Substitutions in a nanobody designed against endoribonuclease YbeY

The target was endoribonuclease YbeY from a candidate division KSB1 bacterium.

Target sequence: MAGLLEKIWQAHGANAAEVEVQFVAEAMICSLHEQFLQDPSPTDIITFDLGVTPDHRRLALLCICPAVAARHARRFHTTLRREIHRLIVHGILHLLGYDDHDPGRRRRMRYRERAILKQLAV

Starting nanobody (both chains numbered sequentially): QVQLVESGGGLVQAGGSLRLSCAASGYNFDKAPGGWFRQAPGKEREGVAAMFSLIGVTLYADSVKGRFTISRDKGKNTVYLQMDSLKPEDTATYYCAAMRPFNLGSTKDHWGQGTQVTVSS

Here is the predicted structure of the unmutated complex.
Amino acid sequence: MAGLLEKIWQAHGANAAEVEVQFVAEAMICSLHEQFLQDPSPTDIITFDLGVTPDHRRLALLCICPAVAARHARRFHTTLRREIHRLIVHGILHLLGYDDHDPGRRRRMRYRERAILKQLAV
Amino acid sequence: QVQLVESGGGLVQAGGSLRLSCAASGYNFDKAPGGWFRQAPGKEREGVAAMFSLIGVTLYADSVKGRFTISRDKGKNTVYLQMDSLKPEDTATYYCAAMRPFNLGSTKDHWGQGTQVTVSS
């Protein structure tokens, strides 16, 4: 996992966040989902933004459910590894201020996400 | 209703130590993440430390790693911040926070009224 984060920062061009990634079981992610959003259905990632450090980096925790990610990988005809990489990159881009609320912003975010994932895929 | 009460702040000389406490009601630190934020005058709120005991996680800002330790008391629904080797730049109001997920549609955290930490040269 540390090697993956290092590669993401190389592809991004700077370390813009201090990120902890934790893999949790489906029962745990459903419990967290229900507790925080009153929705017991499975989700693949929950992100906690812990603020900005003095050097302007985000401090964050990404909780990822591999079981849900595996089902999504099968549905979308990709590997679990690629799906987990995508979730981490997606979560980090949201922390950095990217969003997908409108078509233009969504296009920018997808472009950046794809660029980072391309550099990681090898 | 979530209520968070911070205590333990004060004036301390550089190199000294303080231990902050946060007692909670309406929020269970055993099952949900808790954390410490700080804000100095004229500066943005910054995250200092967080813990999520249910999944075994502790996390620190780089500026405090090795000097600060977050912990909790299982029996008292209380989280602590042990601050050692304090520096003048640690001077701030420290807030305990009940944290909510960012990317699941919640942007509002609950935090207490804060406790002042002042570190003199």

All structures and effects on binding described here came from computational prediction, not from experiment.

(1) Phe102→Leu, in the binder's CDR3, was expected to leave binding about unchanged. Leucine kept the backbone-to-backbone hydrogen bond with target Thr47 and the packing against Asp49, while exchanging target His94 for Leu95. The aromatic ring therefore seemed dispensable. The starting nanobody remained the working design.

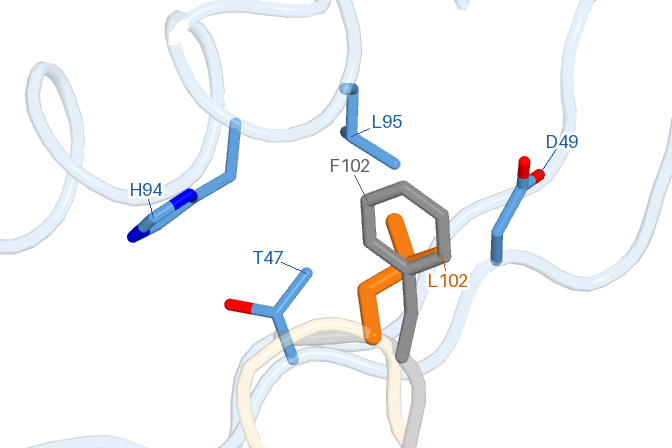
Phe102→Leu, with the old side chain in gray, the new one in orange, and target Thr47, Asp49, His94 and Leu95 in blue. Each close-up shows one of several predicted models, with close polar atoms joined by dashes; the text counts only contacts that most of the models share.

(2) Lys31→Ile in CDR1 with Leu59→Lys in CDR2 was expected neither to help nor to hurt. Lys31 had only grazed target Gln35, whereas isoleucine lay against target Ser31 and Leu32. Binder position 59 traded packing against target Glu20 and Leu50 for a salt bridge to Glu18. The pose shifted, and gains and losses may have cancelled. Neither substitution was kept.

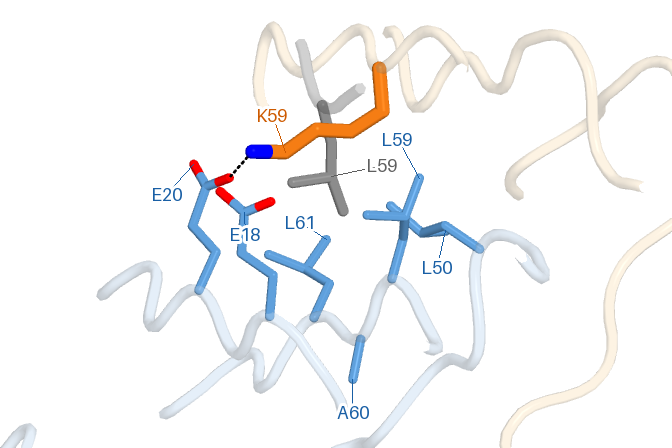
Leu59→Lys with target Glu18, Glu20 and Leu50.

(3) The variant combining Phe52→Arg in CDR2 and Phe102→Tyr was expected to be a weaker binder and was dropped. It could not be placed reliably on the target. Phe52 had rested on target Leu32, Phe48 and Leu61, a hydrophobic patch probably ill suited to a charged arginine, although neither substitution was tested alone.

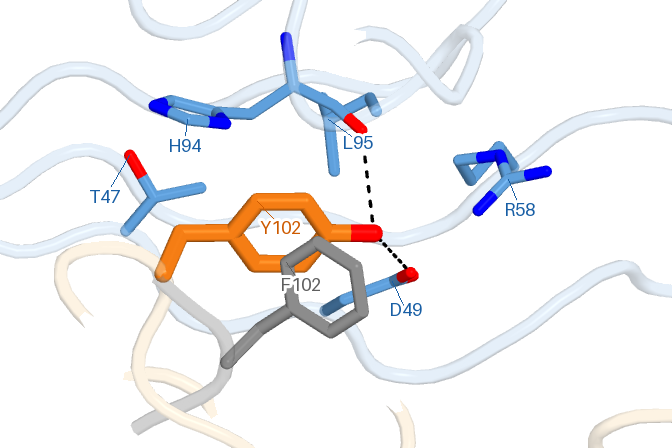
Phe102→Tyr with target Thr47, Asp49 and His94.

(4) Leu59→Val was expected to make little difference and was not adopted. Leucine had contacted target Glu20 and Leu50. A shorter aliphatic side chain appeared tolerable, but the variant's pose was too uncertain to show what valine touched.

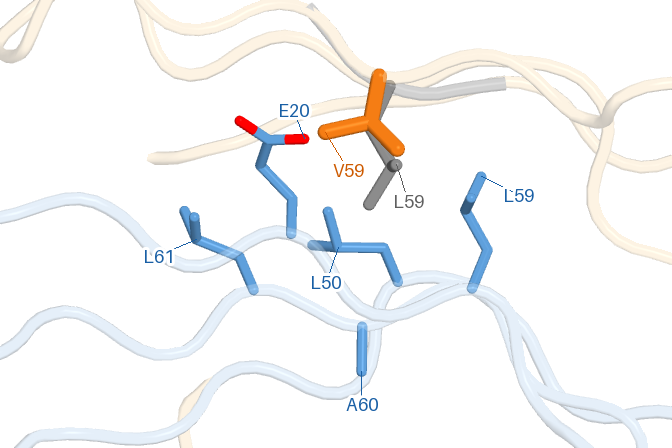
Leu59→Val with target Glu20, Leu50 and Leu59.

(5) Ile55→Trp, in CDR2, was expected to hurt and was discarded. Isoleucine had sat against target Gln22 and Met28. The much larger indole may not have fitted there, though no dependable pose was available to confirm this.

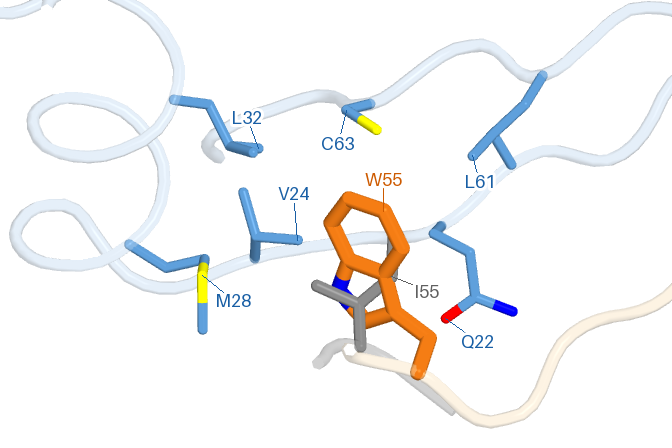
Ile55→Trp with target Gln22, Val24 and Met28.

(6) With Met99→Phe in CDR3, binding was expected to stay much the same. Both side chains packed against target Leu50, suggesting that either hydrophobic group could serve. The working design retained methionine.

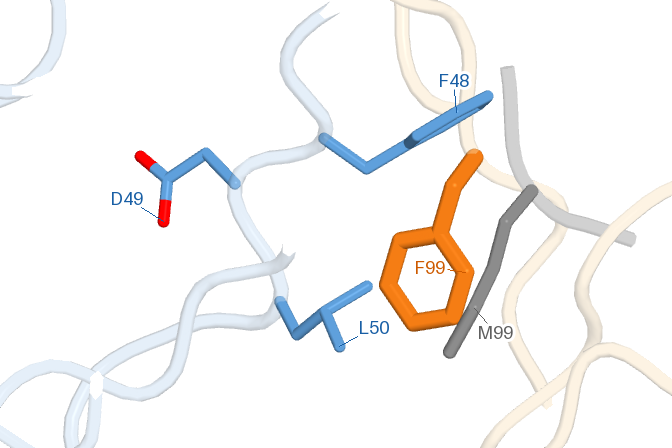
Met99→Phe with target Phe48, Asp49 and Leu50.

(7) Arg100→Asn, in CDR3, gave a variant expected to be a far stronger binder, and it became the working design. Arginine had hydrogen-bonded to the backbone of target Phe36, whereas asparagine only brushed Phe36 and Phe48, so local contacts did not explain the gain. Elsewhere, the binder's framework engaged further: Arg38 met target Pro54, Glu46 met target Thr53, and Gly47 formed a backbone-to-backbone hydrogen bond with target Val52. Removing a charge beside an aromatic patch may have let the nanobody settle more favorably.

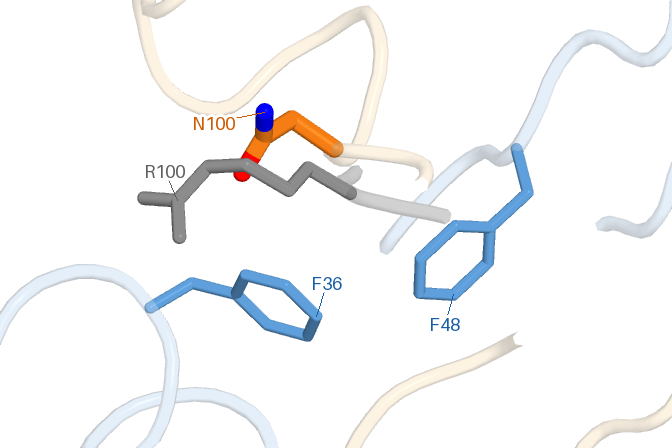
Arg100→Asn with target Phe36 and Phe48.

(8) Val57→Leu and Leu59→Tyr, both in CDR2, were together expected to hurt greatly and were not kept. Val57 had touched target Gln22, and binder Leu59 had lain against target Glu20, Leu50 and Leu59. Enlarging both side chains may have crowded these target strands, but no reliable pose emerged and the two effects could not be separated.

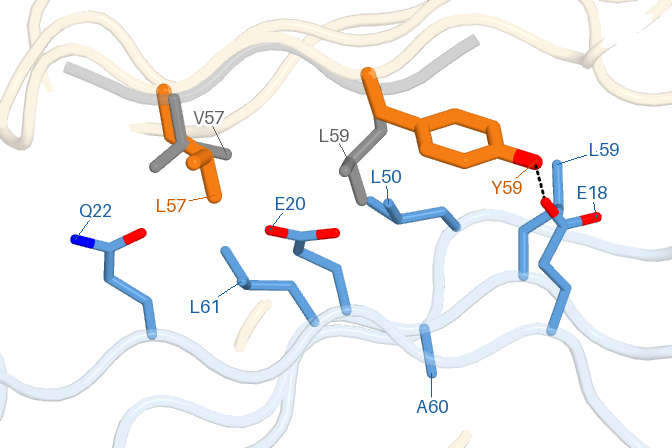
Val57→Leu and Leu59→Tyr with target Glu20, Gln22, Leu50 and Leu59.

(9) Pro33→Met in CDR1 with Phe102→Thr was expected to help, and both entered the working design. Proline had contacted target Phe36 and Phe48; methionine kept Phe48 and reached Leu61. Threonine lost the contact with target His94 but preserved the backbone pairing with Thr47, and its hydroxyl added a hydrogen bond to that residue's backbone. Binder Phe52 exchanged target Leu61 for Phe36, and the backbone of binder Lys31 bonded to target Gln35. Either the longer hydrophobic reach or the added hydrogen bonding could have contributed.

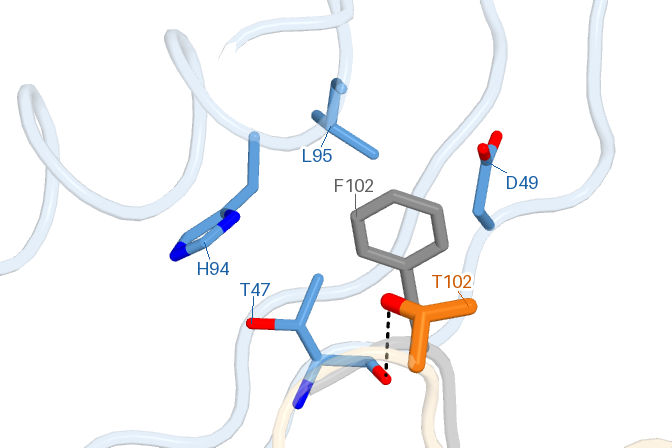
Phe102→Thr with target Thr47, Asp49 and His94.

(10) A weaker binder was expected from Val57→Phe, which was set aside. The ring kept valine's contacts with target Gln22 and Leu61 and added Glu20 and Leu50, while binder Lys31 lost its hydrogen bond to target Gln35. The wider contact brought no benefit, perhaps because the extra bulk disturbed the fit elsewhere.

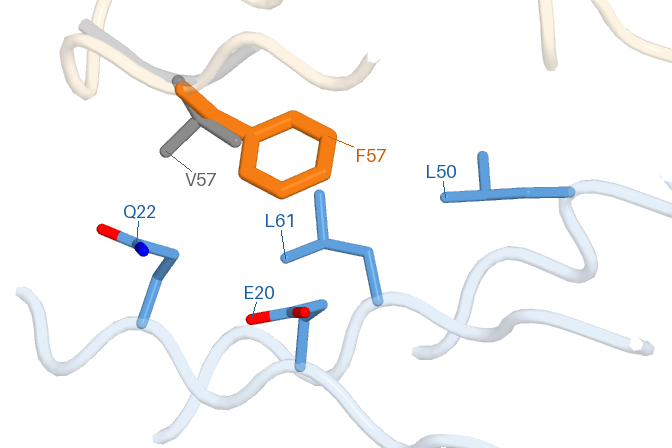
Val57→Phe with target Glu20, Gln22, Leu50 and Leu61.

(11) Asn103→Ser, in CDR3, was expected to hurt severely and was rejected. Asparagine had hydrogen-bonded to the backbone of target Ile45 and Thr47 and packed against Ile46 and Thr47. Serine made no consistent contact, and binder Thr102 also lost its side-chain bond to target Thr47. Serine was probably too short to replace an amide that could both donate and accept hydrogen bonds along this strand.

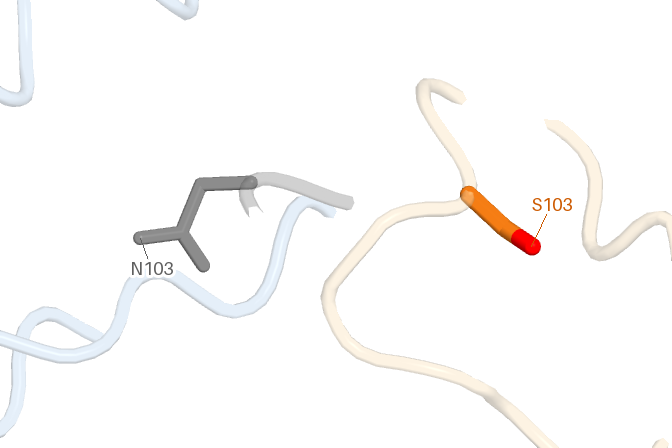
Asn103→Ser, with the old binder overlaid on the new pose and no target residue near enough to be drawn.

(12) Pairing Met33→Leu with Asn103→Ser was expected to give a weaker binder, and the working design stood. Leucine kept target Phe48 but touched Leu50 instead of Leu61. Serine rested against target Thr47 without asparagine's hydrogen bonds, and the side-chain bond from binder Thr102 was again absent. Given variant 11, serine was the likelier cause.

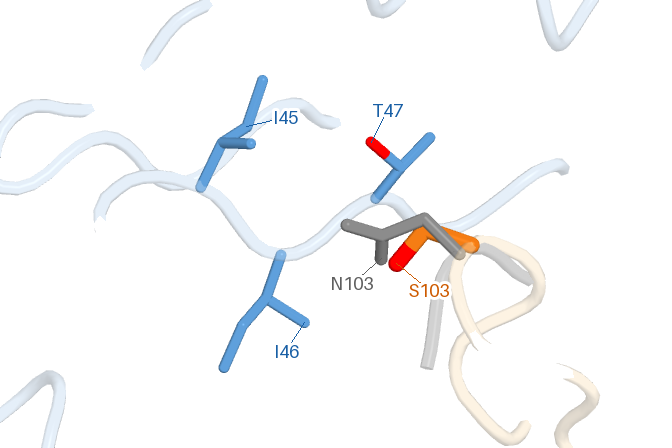
Asn103→Ser with target Ile45, Ile46 and Thr47.

(13) Met99→Leu with Asn103→Ser was expected to hurt, and neither was carried forward. Leucine contacted target Leu50 as methionine had. Here serine did bond to the backbone of target Thr47, but not to Ile45, and binder Thr102 lost its side-chain bond. Part of the network was apparently no substitute for the whole.

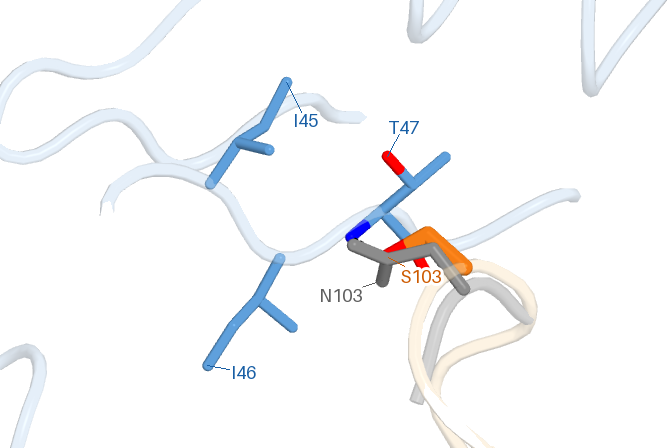
Asn103→Ser beside target Ile45, Ile46 and Thr47.

(14) The Leu59→Trp variant was expected to be a far weaker binder and was discarded. Leucine had fitted against target Glu20, Leu50 and Leu59, whereas tryptophan yielded no trustworthy pose. Together with variants 2, 4 and 8, this suggested that the site accepted smaller or flexible side chains but not bulky rings.

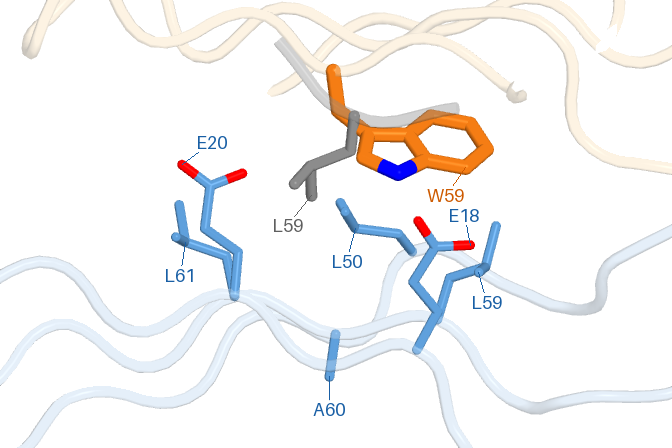
Leu59→Trp with target Glu20, Leu50 and Leu59.

(15) Leu104→Asn, in CDR3, was expected to hurt greatly, so leucine stayed. It had packed against target Leu37 and Ile46, and a polar amide of similar size would probably cover these aliphatic side chains poorly. The variant itself could not be positioned with confidence.

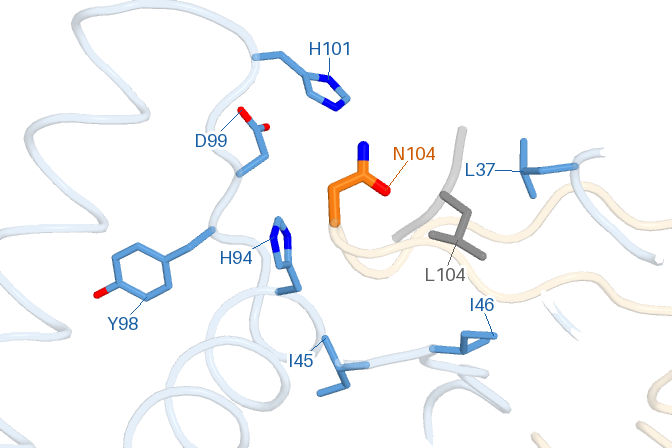
Leu104→Asn, with the variant overlaid on the earlier design's pose, beside target Leu37, Ile45 and Ile46.

(16) Asn103→Gln was expected to produce a much weaker binder and was not retained. Glutamine lay against target Leu37 instead of bonding to the backbone of Ile45 and Thr47. Binder Thr102 lost its side-chain bond, Met33 lost contact with target Leu61, and Asp62 lost a hydrogen bond to target Asp55. One extra methylene apparently carried the amide out of register with the strand.

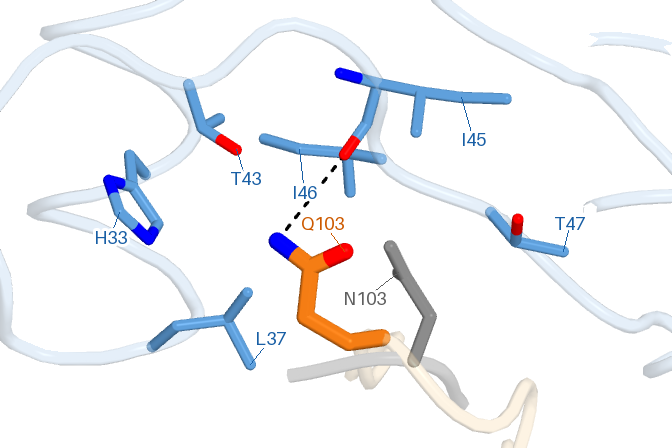
Asn103→Gln with target Leu37, Ile45, Ile46 and Thr47.

(17) Asn100→Tyr was expected to help and was taken into the working design. Where asparagine had scarcely reached target Phe36 and Phe48, tyrosine packed against Phe36. An uncharged ring plausibly suited this aromatic surface, which implied that arginine's drawback had been its charge or flexibility rather than its size.

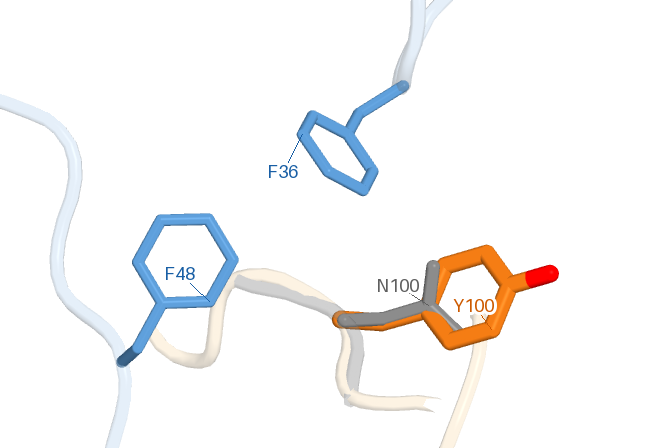
Asn100→Tyr with target Phe36 and Phe48.

The best design overall was variant 17, which differed from the start by Pro33→Met, Arg100→Tyr and Phe102→Thr. It was expected to be a far stronger binder than the starting nanobody, and its interface was predicted with confidence.

Final sequence: QVQLVESGGGLVQAGGSLRLSCAASGYNFDKAMGGWFRQAPGKEREGVAAMFSLIGVTLYADSVKGRFTISRDKGKNTVYLQMDSLKPEDTATYYCAAMYPTNLGSTKDHWGQGTQVTVSS

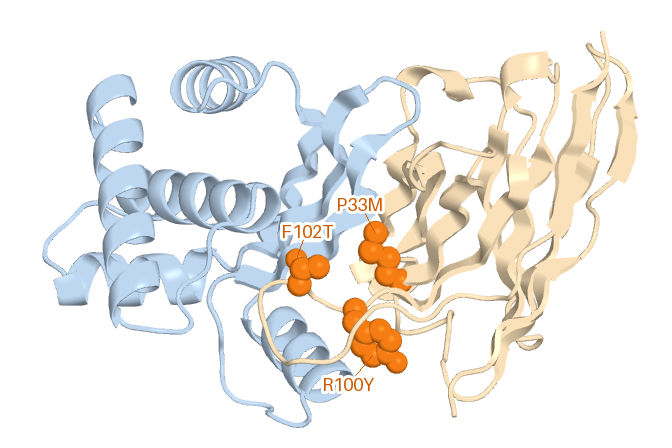
The whole final complex, with the target in pale blue, the binder in pale orange and the side chains that differ from the start as orange spheres.

The predictions favored a CDR3 that hydrogen-bonded to the target backbone at Ile45 and Thr47. Binder position 103 called for asparagine, since both serine and glutamine were expected to hurt greatly as single substitutions. Position 102 paired through its backbone and was more permissive, with threonine offering an additional bond.

Around these bonds, the predictions favored hydrophobic cover: binder Leu104 on target Leu37 and Ile46, binder Tyr100 and Pro101 on target Phe36, and binder Met33 and Phe52 around target Phe48. The benefit of Met33 was never separated from that of Thr102. At binder position 99, methionine or phenylalanine served against target Leu50, while CDR2 positions 55, 57 and 59 were best left modest in size and aliphatic. The predictions disfavored large rings at those CDR2 positions, arginine at 100 and possibly at 52, and a polar amide at 104.